# A nanobody against the *Thermoplasma acidophilum* H protein

The nanobody covers a surface of β-strands and adjoining loops on the probable glycine cleavage system H protein of *Thermoplasma acidophilum*. This patch presents a tyrosine ring, several acidic side chains and stretches of accessible backbone. All structures and changes in binding described here are computed predictions, not experimental observations.

Target sequence: MIMTEVPEGLNYTKTHEWYRKDGNTATIGITDYAQSQMTDIVYVDLPKVGDKKKAGDVLLTIESVKSAEDVYSPITGTVTAVNEEVAKHPESINKDPYGSWLVKMAIESEGEHLSASEYRKLIQ

Starting nanobody: DVQLVESGGGLVQPGGSLRLSCAASGRTSSIKSMGWFRQAPGKEREFIGAIYVKTGLVYYALSEKGRFTISRDNSKNTLYLQMNSLRPEDTAVYYCAAATKASRLEEYFDYWGQGTLVTVSS

Structure prediction before any mutation:
Amino acid sequence: MIMTEVPEGLNYTKTHEWYRKDGNTATIGITDYAQSQMTDIVYVDLPKVGDKKKAGDVLLTIESVKSAEDVYSPITGTVTAVNEEVAKHPESINKDPYGSWLVKMAIESEGEHLSASEYRKLIQ
Amino acid sequence: DVQLVESGGGLVQPGGSLRLSCAASGRTSSIKSMGWFRQAPGKEREFIGAIYVKTGLVYYALSEKGRFTISRDNSKNTLYLQMNSLRPEDTAVYYCAAATKASRLEEYFDYWGQGTLVTVSS
């Protein structure tokens, strides 16, 4: 059994996104569990800076060797940054999913979210 | 809806070259990936390669040996397949396909052209 990392201090979603709030900004990525289920990640279709999203909207798509999976926005807000280094090296997500943030958003409101302990119960 | 029409197929001698074209029309702004496939008589359809429309990145099948080049003219919504050093085993119907999700995986290609026949004969 491969141990799945679930850091404390992050917010999680039922669809396997993590996010961290820093003031009015959310930094968003996919969990260690999500990347392990996808296997090798080969492409990331990032949104544009300025895109407006509602919580639950498709934020971006990640393609692995076996599937193309939608990543859903955990918040309602506006995209303020995208991680172009991860787009150049998508395998970084497999190596360090919590360091490989995908999108930053200005927060209007938060959708449904889970603590680390709640998320661990979801993926057990 | 998206429509795809291939052209440029025909008879060619071994060692020759052909360039196939695929014109896309209809709801072309929804296209995220385009690809080339081929099917030889009696064989399963084979993936050749795909292009991610946003970035222009091209992914070729592992079996591809560098004789084929995929490119796209965004202004004309046209996908190309340049085939060089053609061999009799390249004889097949060549299909253009498009996906509304950024992917190279065949299951995500929902739109297909009618195909264009390439015959390589000695």

Residues are numbered sequentially along each chain, not by an antibody scheme. At the start, the binder's CDR2 loop lies against target Y43, CDR1 reaches target D45, and CDR3 runs mainly along the target segment from T61 to D70. Each variant makes one mutation in the incumbent, the best design so far, and is compared with it.

## The target's tyrosine and the K66 loop

Binder L57→K, in CDR2, ranks far lower than the starting design. The leucine rests against the ring of target Y43, whereas the lysine variant cannot be placed on the target with confidence. The likely cost is the exchange of a branched, nonpolar partner for the ring for a flexible chain whose charged tip prefers water.

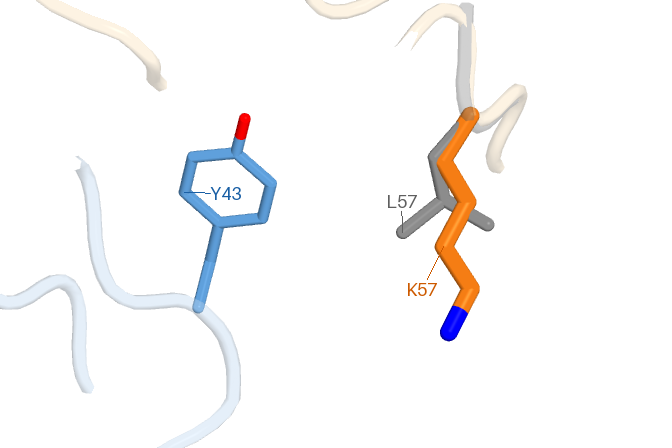
Binder L57→K beside target Y43, with the old side chain in gray, the new one in orange and the target in blue. These views use one predicted model apiece and draw its polar contacts as dashes; some don't hold up in repeat predictions, and the text doesn't count them.

Binder E107→K, in CDR3, gives a predicted gain and becomes the incumbent. The glutamate has no persistent contact with the target, while the lysine forms a hydrogen bond to the backbone of target K66. Lysine can donate to a backbone carbonyl, which a carboxylate cannot, and the charge reversal may also suit this acidic surface.

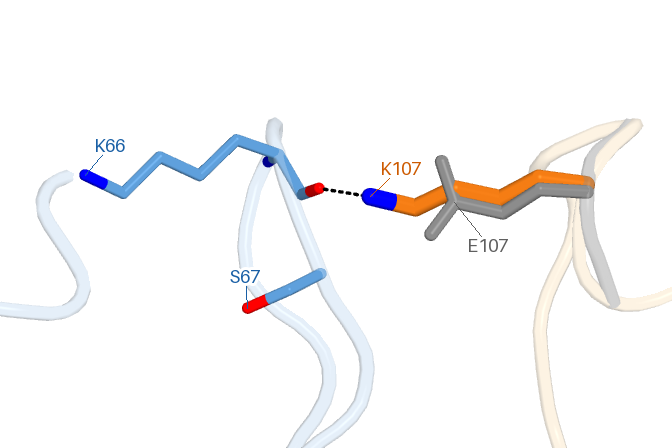
Binder E107→K with target K66 and S67.

## CDR2 along the Y43 strand

With K54→S in the binder, the predicted loss is large. The lysine makes a salt bridge with target D45 and a hydrogen bond to the backbone of target L46, and with serine no reliable complex emerges. Serine is uncharged and probably too short to reach these partners.

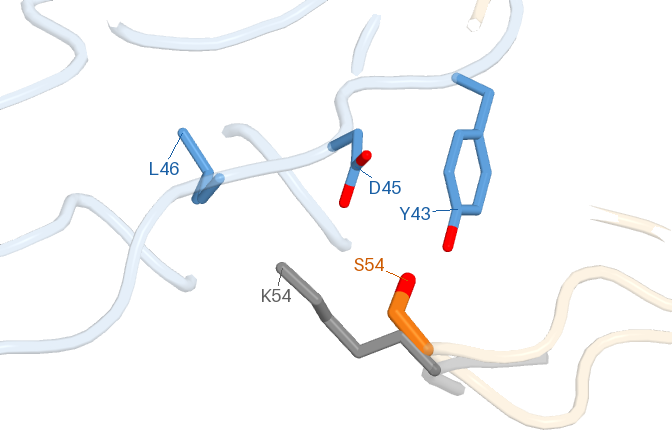
Binder K54→S with target Y43, D45 and L46.

The binder mutation T55→V ranks lower than the incumbent. Threonine both touches target Y43 and hydrogen-bonds to it. Valine has nearly the same shape and keeps the packing, but it has no hydroxyl for the bond, and binder L57 also loses its contact with the ring. This suggests that shape alone is not enough here and that a polar group helps seat CDR2 on the tyrosine.

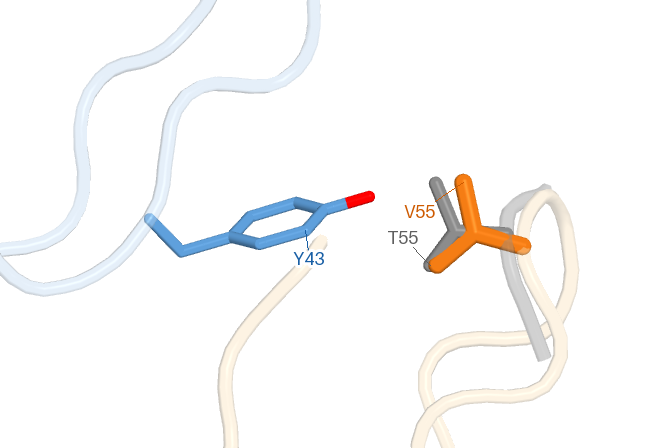
Binder T55→V next to target Y43.

## CDR3 along the E63 to S67 segment

Binder L105→D brings a large predicted loss. Leucine lies against target K66 and S67, while the aspartate variant has no dependable docking geometry. A nearby lysine might seem to invite an acid, but lysine also has a long hydrocarbon stem, and the leucine probably supplies close packing that a small charged group cannot replace.

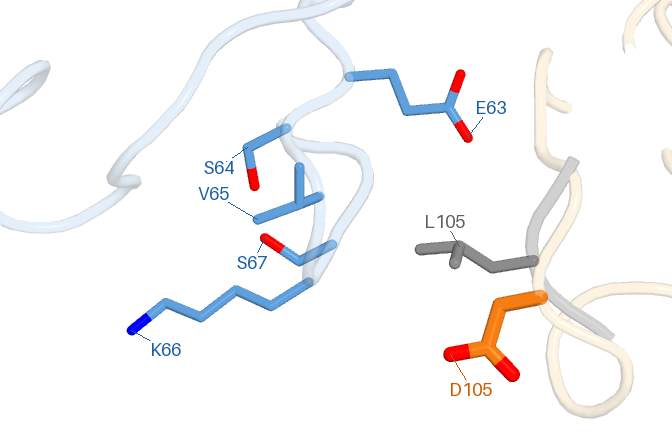
Binder L105→D with the target segment from E63 to S67.

At the same binder position, L105→Q ranks far lower than the incumbent. No trustworthy arrangement replaces the leucine's fit against target K66 and S67. Since glutamine is neutral, negative charge is unlikely to be the whole problem at this site, and the loss of leucine's shape and nonpolar surface is a better explanation.

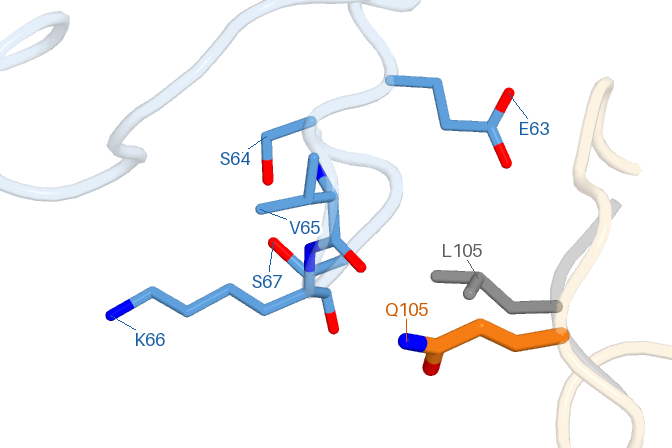
Binder L105→Q with target E63, S64, V65, K66 and S67.

For binder S103→R, the result is a large predicted loss. Serine hydrogen-bonds to target E63. Arginine could in principle pair with that carboxylate, yet the position of this variant on the target is uncertain. There is probably too little room for so long a side chain, however suitable its charge.

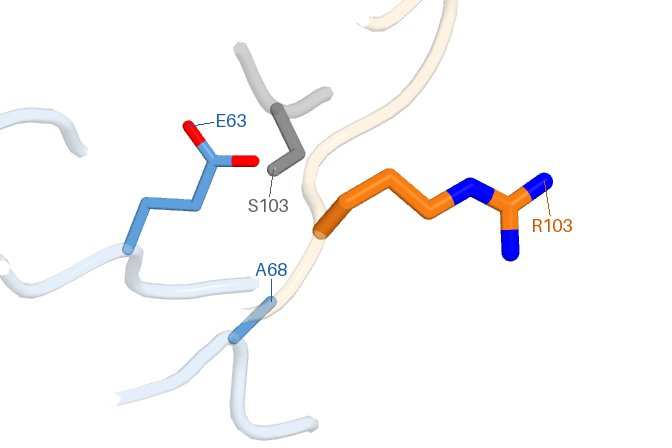
Binder S103→R with target E63 and A68.

## Around the acidic residues D45 and E63

Binder K54→R ranks higher and joins K107 in the incumbent. Arginine keeps the salt bridge with target D45, lies against target D45 and L46, and hydrogen-bonds to the backbone of target V44 instead of L46. Binder K32, in CDR1, loses its own salt bridge with D45. The broad, flat guanidinium group plausibly adds enough contact to outweigh that loss, while preserving the reach and charge that serine lacks.

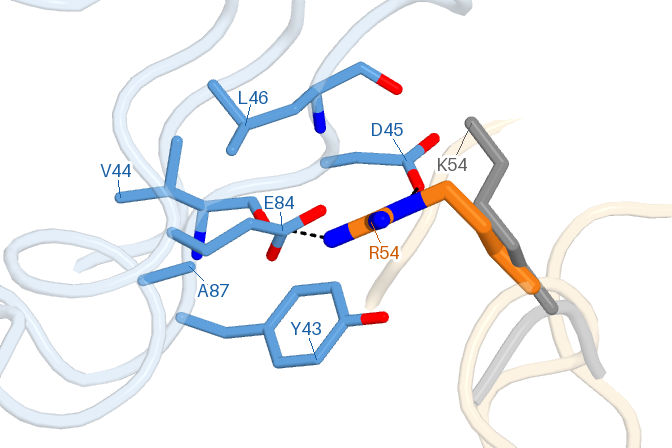
Binder K54→R with target Y43 to L46, E84 and A87.

Binder S103→H ranks far below this incumbent. The serine's hydrogen bond to target E63 gives way to a complex that cannot be modelled with confidence. Histidine can also donate a hydrogen bond, but like arginine it is much bulkier than serine, so both results point to a tight space.

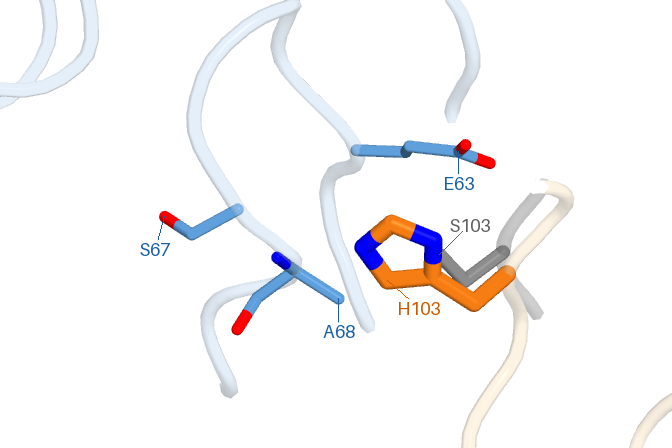
Binder S103→H with target E63, S67 and A68.

## CDR3 against K66, S67 and A68

The binder mutation Y108→E produces a large predicted loss. Tyrosine covers target S67 and A68 and hydrogen-bonds to the A68 backbone, whereas the glutamate variant finds no well-defined placement. Glutamate has neither the flat ring nor the hydroxyl donor, and either could matter.

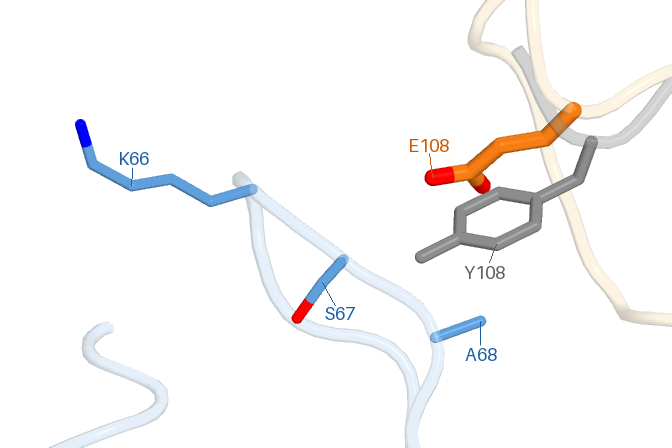
Binder Y108→E with target K66, S67 and A68.

Binder L105→W ranks far lower. In place of the leucine's contact with target K66 and S67, the prediction offers no convincing bound arrangement. Tryptophan is hydrophobic but much larger and more rigid, which suggests that this position selects for size and shape as well as nonpolar character.

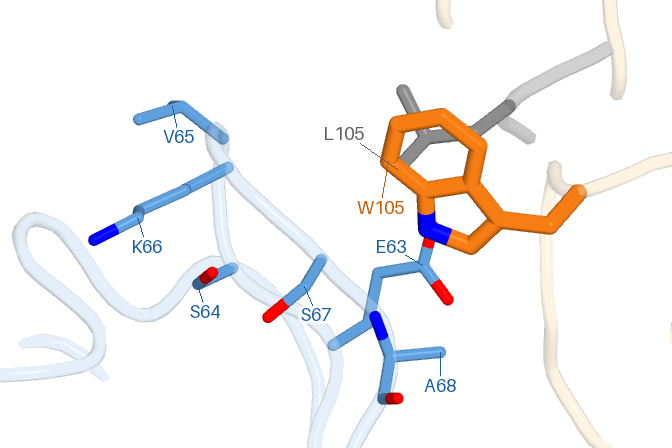
Binder L105→W with the target segment from E63 to A68.

## E63 and the adjoining loop

Binder Y52→F, in CDR2, comes with a large predicted loss. The tyrosine sits against target Y43 and E63 and hydrogen-bonds to E63. Phenylalanine removes only the hydroxyl, yet the binder no longer docks reliably. That hydrogen bond therefore appears to be an important anchor.

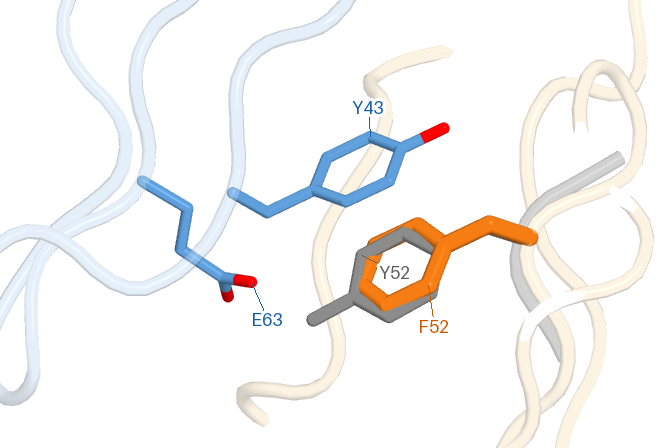
Binder Y52→F with target Y43 and E63.

With L105→N, the binder ranks far lower than the incumbent. Asparagine is close to leucine in size and branching, but it yields no credible complex to replace the packing against target K66 and S67. Taken with aspartate, glutamine and tryptophan, it implies a need for a side chain that is both nonpolar and moderate in size.

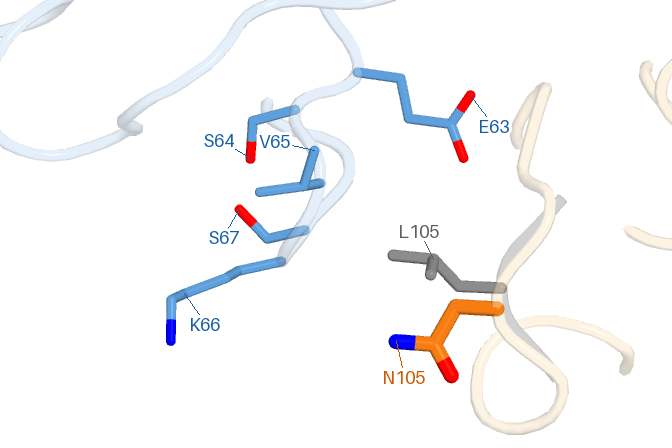
Binder L105→N with target residues E63 through S67.

## The contacts at Y43 and A68

Binder T55→D yields a predicted gain and is carried forward with R54 and K107. Like threonine, aspartate touches target Y43 and hydrogen-bonds to it. Next door, binder R54 moves its backbone hydrogen bond from target V44 to L46 and loses its salt bridge with target D45. These contacts do not clearly explain the gain. A carboxylate may accept a stronger hydrogen bond from the tyrosine hydroxyl, which would fit the loss with valine.

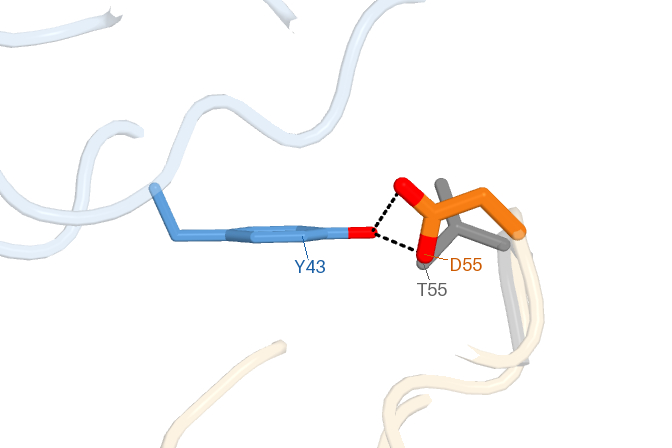
Binder T55→D next to target Y43.

Binder Y108→D ranks far lower. Where tyrosine lies over target S67 and A68 and bonds to the A68 backbone, aspartate only grazes A68. The binder shifts on the target, and its K107 loses the hydrogen bond to the backbone of target K66. As with glutamate, an acid seems unable to replace a ring that helps hold this part of CDR3 in place.

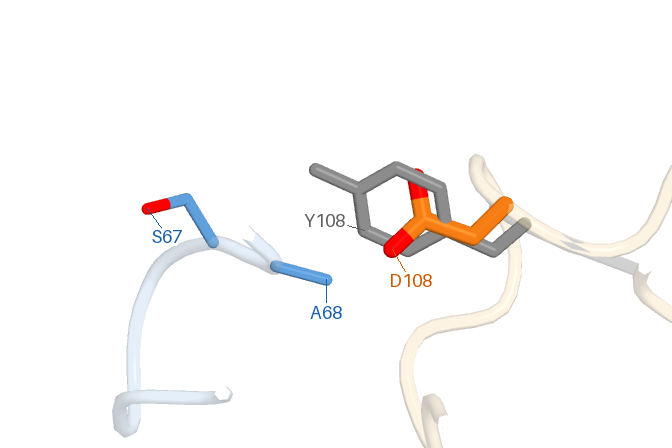
Binder Y108→D with target S67 and A68.

## The whole interface

The best design combines E107→K, K54→R and T55→D. It ranks far higher than the starting nanobody, and its interface is predicted with confidence.

Final nanobody: DVQLVESGGGLVQPGGSLRLSCAASGRTSSIKSMGWFRQAPGKEREFIGAIYVRDGLVYYALSEKGRFTISRDNSKNTLYLQMNSLRPEDTAVYYCAAATKASRLEKYFDYWGQGTLVTVSS

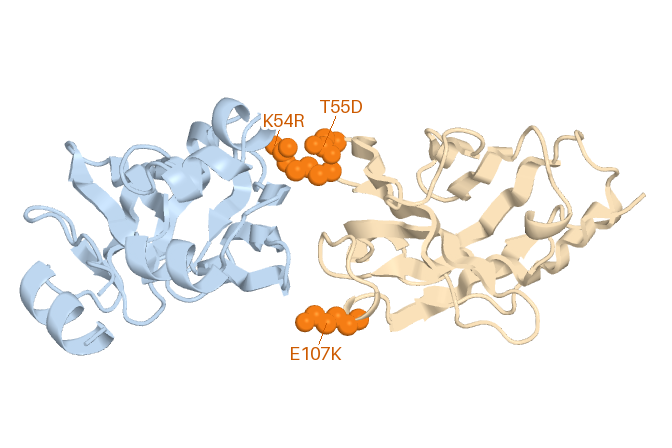
The final complex, with the target in pale blue, the binder in pale orange and the mutated side chains R54, D55 and K107 as orange spheres.

The predictions favor a binder that surrounds target Y43 with mixed chemistry: packing from binder Y52, L57 and A102, and a hydrogen-bond acceptor at position 55, where aspartate does best of those tried. Target E63 takes hydrogen bonds from binder Y52, the small S103 and the backbone of R104. Along target K66 to A68, the favored binder residues are a leucine at 105 and a tyrosine at 108, with K101 also contacting A68.

Long, basic side chains are favored at binder positions 54 and 107, where they reach the target backbone. In the final model, R54 also forms a salt bridge with target E84. Positive charge is no general remedy on this acidic surface, however, since lysine at 57 and arginine at 103 both bring large predicted losses. The predictions also argue against shortening binder residue 54, enlarging 103, removing the hydrogen-bonding group at 52 or 55, placing a polar or oversized residue at 105, and putting an acid at 108.